The target is a DUF4198 domain-containing protein from Vibrio.

Target sequence: MLIMSVSFMFDFFKPYKLKISPEVNGVIKKQGEPVKNMEVTLLAGLNDYKEVIAFTDRDGRFHFDELIQGLWFKPSALNTNVIGIQITAKFNNHDVLLWSSDSGLSIHDYITNNLKNLECDIESQESEYHFKNRVVEKGADHLVFGVCKLSGFDSKYQEEE

Starting minibinder: MKKTSLEQLQEILEILEREKRRGGDMSAAIRKARYAIRLYESGGRNFTVAIFFRIADSGRFPYIQFPVKGDDSDEEIEEVLEELRRIVR

Modelled complex:
């Protein structure tokens, strides 16, 4: 079949390429047991977005390839636009947030390192993770929200009941 | 009367909370909107947040880059708000 997404064709012709998501590997469990055939959605982009859907395998694992977004114009560092990444899993007819981050024009190590092996319990309470900004001196913390267990954060908060 | 970015963020938050009360999966988007409000209230005037939200029963999955550049509202965001008002009514 020679059907190509219109989005993929337009990205191919654009002169500038921007990494909008690293490779993602994760596992989803419920009470210690892998959850198979769970729908997982990745959304990522700068000023636009790409949507990719995967399903967990028999070991509860899911995978997304690195994502590249084509741009007609070179992105400017003086611009406040951010790369957004959101990963959700469909559980009991609602979305559970696995990952939500904003970053400037690049994917920082705290994102790449955690998305390399994302370990999630689908019934865990969502947390707000803070990573100190190591790119801009005295810059605002980088925040990641989600139910998954992360590493390398400086502080972690959960909403009180 | 000149609308501010804070007023736009507060309106987005109200729309998302209304949709959540109707059973929509809005928790992630609400968290991002509240984060943006916290950033604004802490003095942030040069930032952007990415908000993804799914409107229940529509199959729609809107996406916005919400820029805050100074105090003044964003015209493109106002267009998004007009659309959201129609959808979430």
């Amino acid at each position: 079949m020679l059907i190509m997404s219109v989005s993929f064709m337009f990205d191919f012709f654009k002169p500038y390429k921007l990494k909008i998501s690293p490779e993602v590997n994760g596992v989803i469990k419920k009470q210690g047991e892998p959850v198979k055939n769970m729908e997982v959605t990745l959304l990522a982009g700068l000023n636009d977005y790409k949507e990719v859907i995967a399903f967990t395998d028999r070991d509860g694992r899911f995978h997304f390839d690195e994502l590249i977004q084509g741009l007609w114009f070179k992105p400017s560092a003086l611009n406040t636009n951010v790369i957004g990444i959101q990963i959700t899993a469909k559980f009991n007819n609602h979305d559970v947030l696995l990952w939500s981050s904003d970053s400037g024009l690049s994917i920082h190590d705290y994102i790449t390192n955690n998305l390399k092996n994302l370990e999630c319990d689908i019934e865990s309470q969502e947390s707000e993770y803070h990573f100190k900004n190591r790119v801009v001196e005295k810059g605002a913390d980088h925040l990641v929200f989600g139910v998954c267990k992360l590493s390398g954060f400086d502080s972690k908060y959960q909403e009180e009941e | 009367m000149k609308k501010t970015s804070l007023e736009q963020l507060q309106e987005i938050l109200e729309i998302l909370e209304r949709e959540k009360r109707r059973g929509g999966d809005m928790s992630a988007a609400i968290r991002k909107a509240r984060y943006a409000i916290r950033l604004y209230e802490s003095g942030g005037r040069n930032f952007t947040v990415a908000i993804f939200f799914r409107i229940a029963d529509s199959g729609r999955f809107p996406y916005i880059q919400f820029p805050v550049k100074g105090d003044d509202s964003d015209e493109e965001i106002e267009e998004v708000l007009e659309e959201l008002r129609r959808i979430v009514r």

Every structure and outcome here is computed by a prediction model, and none has been measured.

## Trial 1

Q: What does T48->V/R54->A/Y63->V/K69->T do to the starting binder, the first parent?

A: It is predicted to bind far worse, with no reliable placement on the target. In the parent, T48 hydrogen-bonds to target T80, while Y63 lies against target N47, D48 and Y49 and bonds to the G45 backbone. Valine has neither a hydroxyl nor tyrosine's reach, so these edits are likelier causes than those at R54 and K69, which hardly engage the target.

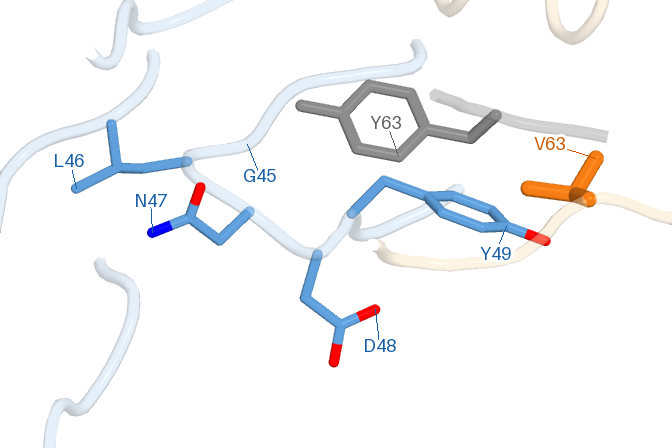
Y63->V overlaid on the parent's pose near target G45 and N47 to Y49, with the old side chain gray, the new orange and target residues blue. The close-ups each come from a single predicted structure, whose polar contacts are dashed; only those that persist from model to model count as bonds in the text.

## Trial 2

Q: How does K32->M/Y63->R fare?

A: The calculation strongly disfavors it and finds no convincing pose. Binder K32 forms a salt bridge with target D102 and rests against F145; methionine could keep the nonpolar contact but not the charge pairing. Arginine also removes the ring at binder position 63, so either edit could be responsible.

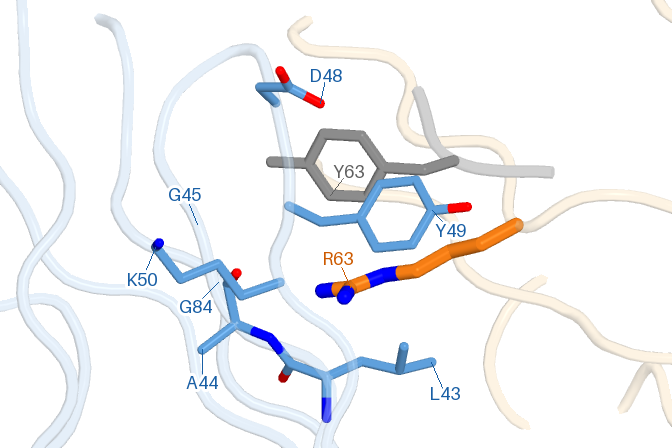
Y63->R overlaid on the parent's pose near target G45, D48 and Y49.

## Trial 3

Q: What follows from K32->L/F47->M/F52->E/Q65->E?

A: Much worse binding is predicted, and the pose is uncertain. Binder F52 normally nestles among target L43, Y49, G84 and Q86, a largely nonpolar patch where a carboxylate would probably be costly to bury. The K32 salt bridge is also forfeited, so the blame cannot be assigned.

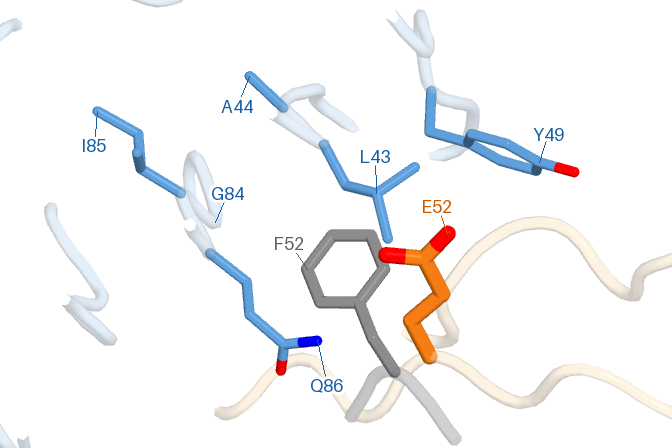
F52->E overlaid on the parent's pose among target L43, Y49, G84 and Q86.

## Trial 4

Q: What happens with K32->I/R38->Y?

A: This variant is heavily disfavored by the calculation and has no dependable pose. Both edits remove positive charges from the binder's second helix, where K32 pairs with target D102 and R38 with target E128. Neutral side chains cannot form those salt bridges, which plausibly explains the loss.

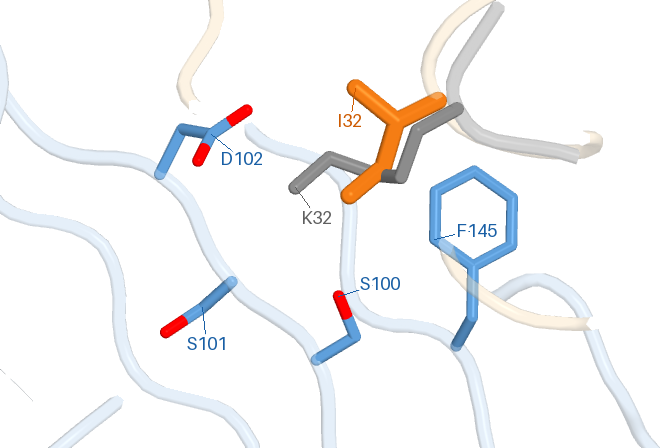
K32->I beside target D102 and F145.

## Trial 5

Q: How does Y35->D/A50->V/K69->L compare with the parent?

A: It is predicted to bind far worse, with no settled position. Binder Y35 covers target L143 and F145, and aspartate offers these hydrophobic residues a charge in place of a ring. Valine may also crowd binder position 50, whose backbone bonds to target D102.

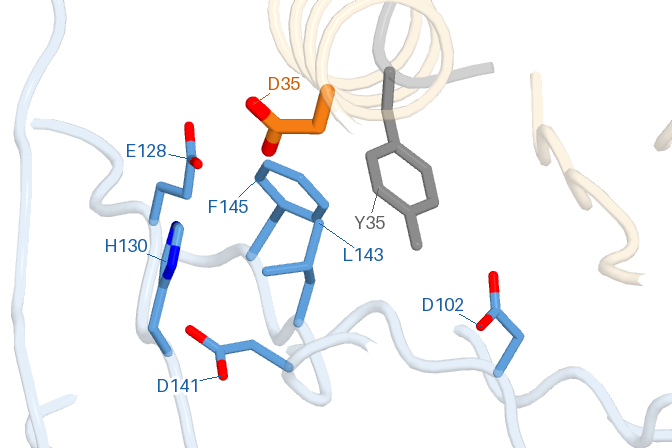
Y35->D near target L143 and F145.

## Trial 6

Q: What is the effect of D25->M/T48->N/A50->V/F52->Y?

A: The calculation disfavors it, and the binder shifts. M25 leaves target H94 and D95 for L43, Q86 and T88, while N48 loses steady contact. Binder Y52 hydrogen-bonds to the target G45 backbone, but binder Y63 gives up that bond and its contacts with target D48 and Y49. The new arrangement apparently does not repay these losses.

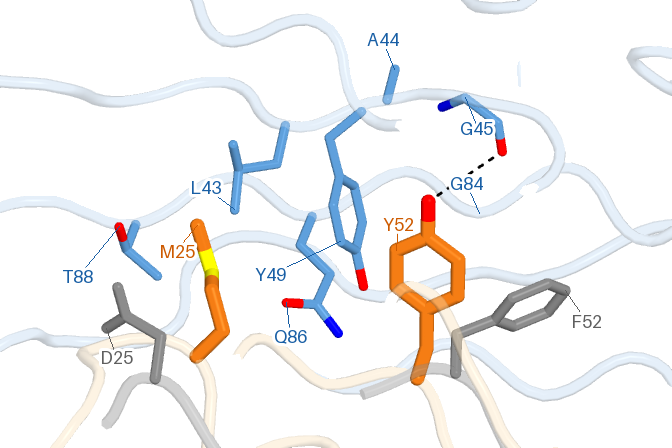
F52->Y and D25->M near target L43, G45, Q86 and T88, with the parent overlaid on the new pose.

## Trial 7

Q: Where does D25->H/K32->T/N46->H/Q65->V leave the design?

A: Predicted binding is much worse, and no trustworthy pose emerges. Histidine should ease the repulsion between binder D25 and target D95, but threonine cannot make a salt bridge with target D102. Loss of K32 is a recurring suspect, though any of these edits could contribute.

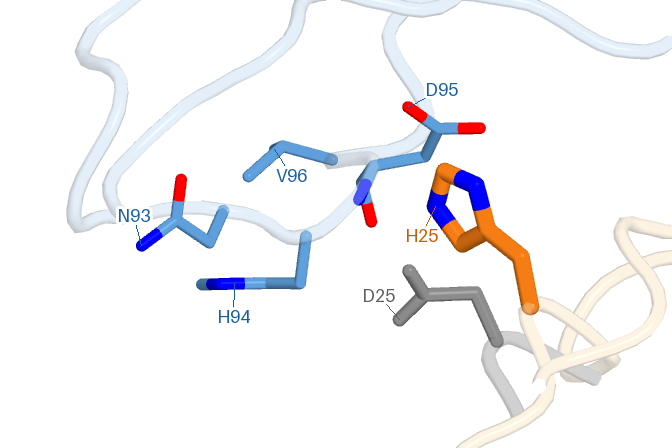
D25->H overlaid on the parent's pose near target H94 and D95.

## Trial 8

Q: What does T48->N/Q65->M do?

A: It is predicted to bind worse. Both new side chains touch target V82, but the hydrogen bonds from binder position 48 to target T80 and from position 65 to the V82 backbone disappear. Binder Y63 also loses its bond to target G45. Nonpolar contact seems a poor exchange for these bonds taken together.

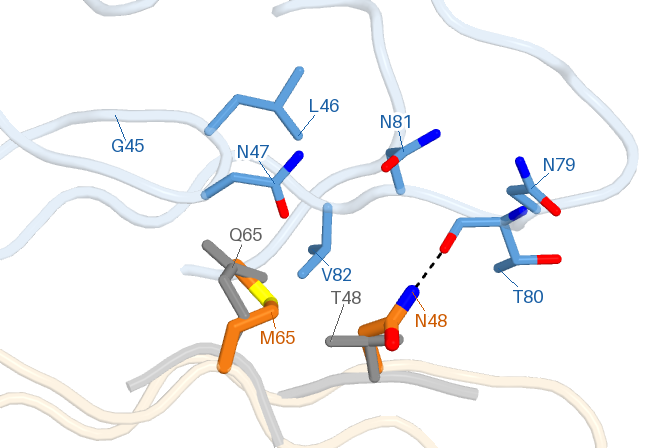
T48->N and Q65->M around target T80 and V82.

## Trial 9

Q: How is L39->E/V49->L received?

A: The calculation favors it, and it becomes the parent. Binder position 39 has no lasting target contact before or after. On the first strand, the longer L49 still grazes target V82 and D102 and now reaches L143, perhaps filling space better. Binder N46 gains contact with target A140, but D25 and T48 lose hydrogen bonds to the target backbone, so the contacts only partly explain the gain.

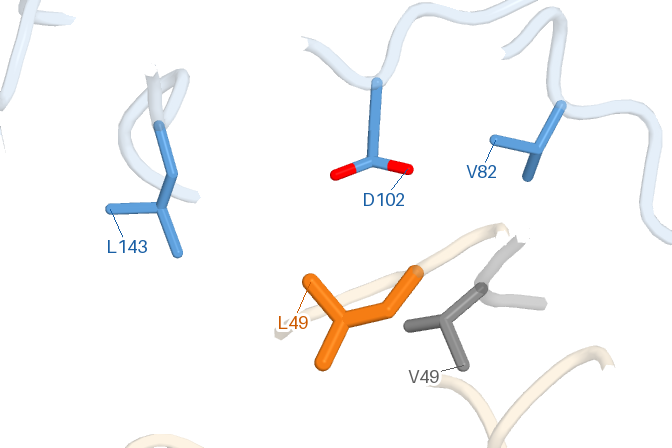
V49->L beside target V82, D102 and L143.

## Trial 10

Q: What comes of D25->N/A28->G/F61->T/K69->S?

A: Better binding is predicted, and these edits are carried forward. Binder N25 stays against target D95 without the like-charge repulsion and adds a hydrogen bond to T88, an attractive explanation although it is not tested alone. Binder T61 keeps the contact with target L43 and the backbone bond to Y49, while G28 only brushes target L97. S69 stays clear of the target.

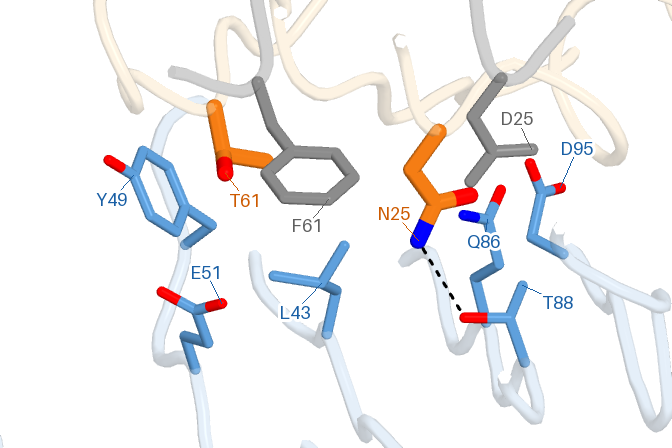
D25->N and F61->T near target L43, Y49, T88 and D95.

## Trial 11

Q: Does A50->S/T61->D change the prediction?

A: Predicted binding is about the same, so the parent stays. Binder S50 keeps the bond to target D102, as suits an interaction made through the backbone. D61 lets go of target L43 and Y49, while binder P62 moves against Y49. Position 61 therefore seems not to be essential.

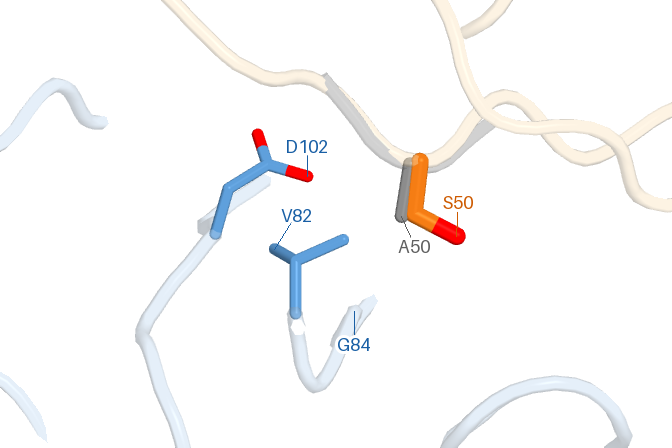
A50->S near target V82, G84 and D102.

## Trial 12

Q: What results from R31->D/G44->Q/P67->S?

A: The variant is predicted to bind better and becomes the parent. Binder D31 keeps contact with target F145, but gives up salt bridges to E126 and E159 and puts a like charge near E126, which does not explain a gain. On the second strand, S67 forms a hydrogen bond to target N81 that proline did not, and this may help. Binder Q44 makes no steady contact.

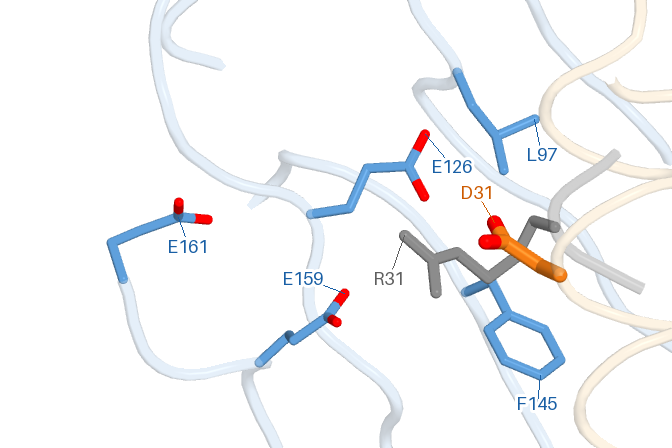
R31->D near target E126, F145 and E159.

## Trial 13

Q: How does S27->L/P62->T/V80->I perform?

A: The calculation strongly disfavors it, and the pose moves. Binder S27 only skims target D95, L97 and E126, whereas L27 settles against T88 and forms a backbone bond with Q86. Binder N25 loses its bond to target T88, and Y63 leaves target L43. Since T62 and I80 make no steady contact, the bulkier leucine may be displacing the binder.

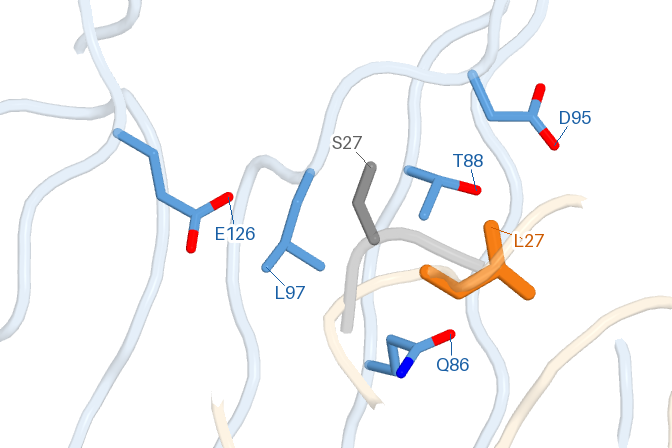
S27->L near target Q86, T88, D95 and L97.

## Trial 14

Q: What about M26->V/S27->L/A56->E?

A: It is predicted to bind far worse. L27 now presses against target D95, V96 and L97, while the other edited residues stay off the target. Binder N25 loses contact with target D95, and the bonds from K32 to target S100 and from S67 to target N81 vanish. Leucine has accompanied both of these large losses, suggesting that position 27 has little room.

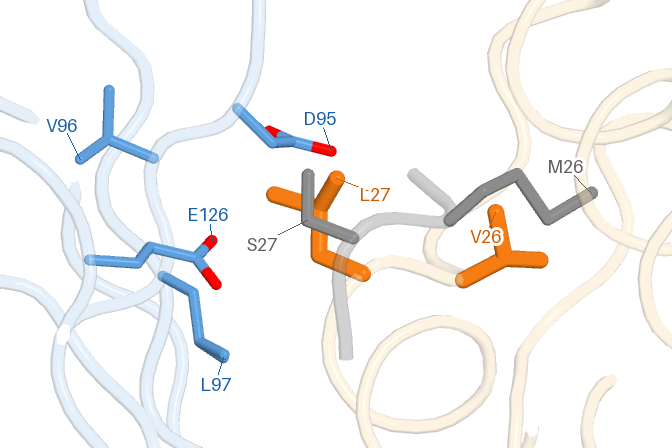
S27->L and M26->V near target D95, V96 and L97.

## Trial 15

Q: What is the outcome of R18->E/D31->R/S58->G?

A: The calculation shows no real preference, and the parent is kept. Binder R31 restores the salt bridges to target E126 and E159, while E18 and G58 lie off the interface. Binder N46 and S67 lose their contacts with target A140 and N81. Either these changes cancel, or the charge at position 31 matters little.

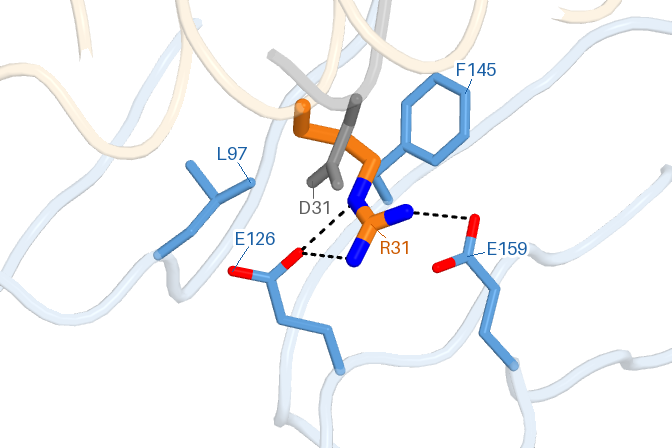
D31->R near target L97, E126, F145 and E159.

## Trial 16

Q: How does R18->E/K32->A turn out?

A: Far worse binding is predicted, with no credible pose. Alanine can make neither binder K32's salt bridge to target D102 nor its hydrogen bond to S100. R18->E lies off the interface and was tolerated in trial 15, so the loss of K32 is the probable cause.

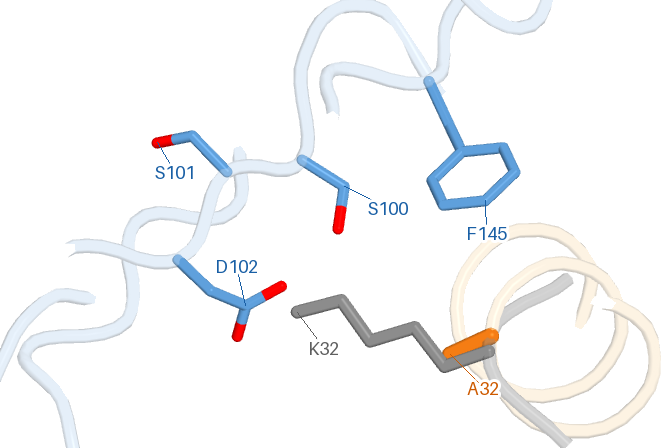
K32->A overlaid on the parent's pose near target S100 and D102.

## Trial 17

Q: What does L49->F/R54->Y do?

A: It leaves predicted binding essentially unchanged, and the parent remains. Binder F49 adds contact with target L143, and Y54 meets target L43 and hydrogen-bonds to E51. Meanwhile, binder Y63 loses its backbone bond to target Y49, and S67 its bond to target N81. The larger rings seem to fit, but with no net benefit.

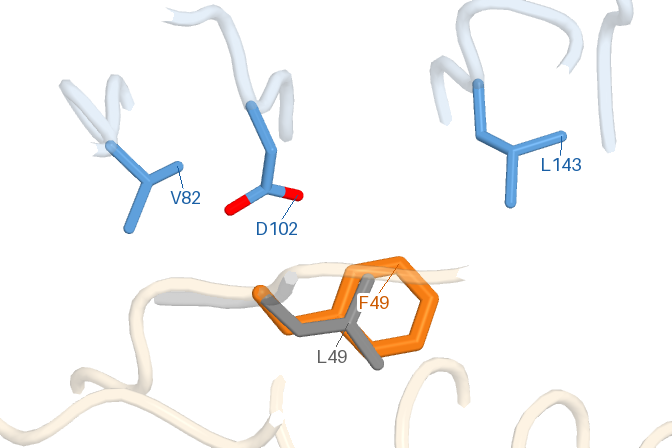
L49->F beside target V82, D102 and L143.

## What the target wants

The best design comes from trial 12 and includes the edits of trials 9 and 10. It is predicted to bind far better than the start, with a confidently modelled interface.

Final sequence: MKKTSLEQLQEILEILEREKRRGGNMSGAIDKARYAIREYESGQRNFTLAIFFRIADSGRTPYIQFSVSGDDSDEEIEEVLEELRRIVR

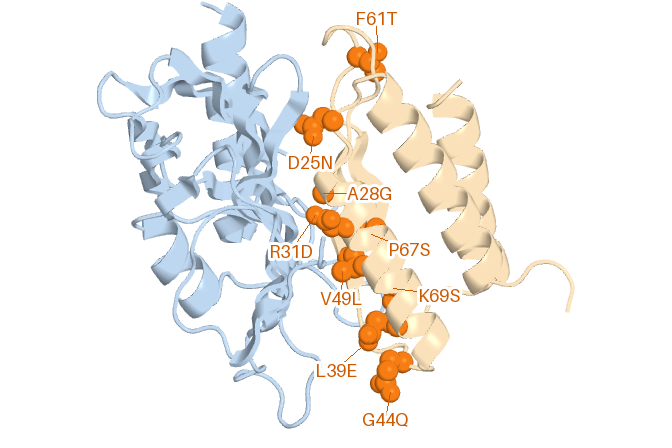
The final complex, with the target pale blue, the binder pale orange and side chains that differ from the start as orange spheres.

The predictions most clearly favor lysine at binder position 32, facing target D102 and S100; every variant replacing it is strongly disfavored. They also support keeping aromatic rings at binder F52, among target L43, Y49, G84 and Q86; at Y63, against target L43 and Y49; and at Y35, over target L143. Binder R38 pairs with target E128, A50 bonds through its backbone to target D102, and T48 meets target V82. These positions were only edited alongside others, so their individual roles are inferred.

Around this core, the favored designs have a neutral polar residue at binder position 25 near target T88 and D95, leucine at 49, and serine at 67 beside target N81. Positions 31 and 61 appear tolerant. The predictions argue against leucine at 27, acidic replacements for the rings at 35 and 52, and asparagine at 48, and they do not reward extra contacts that cost existing ones.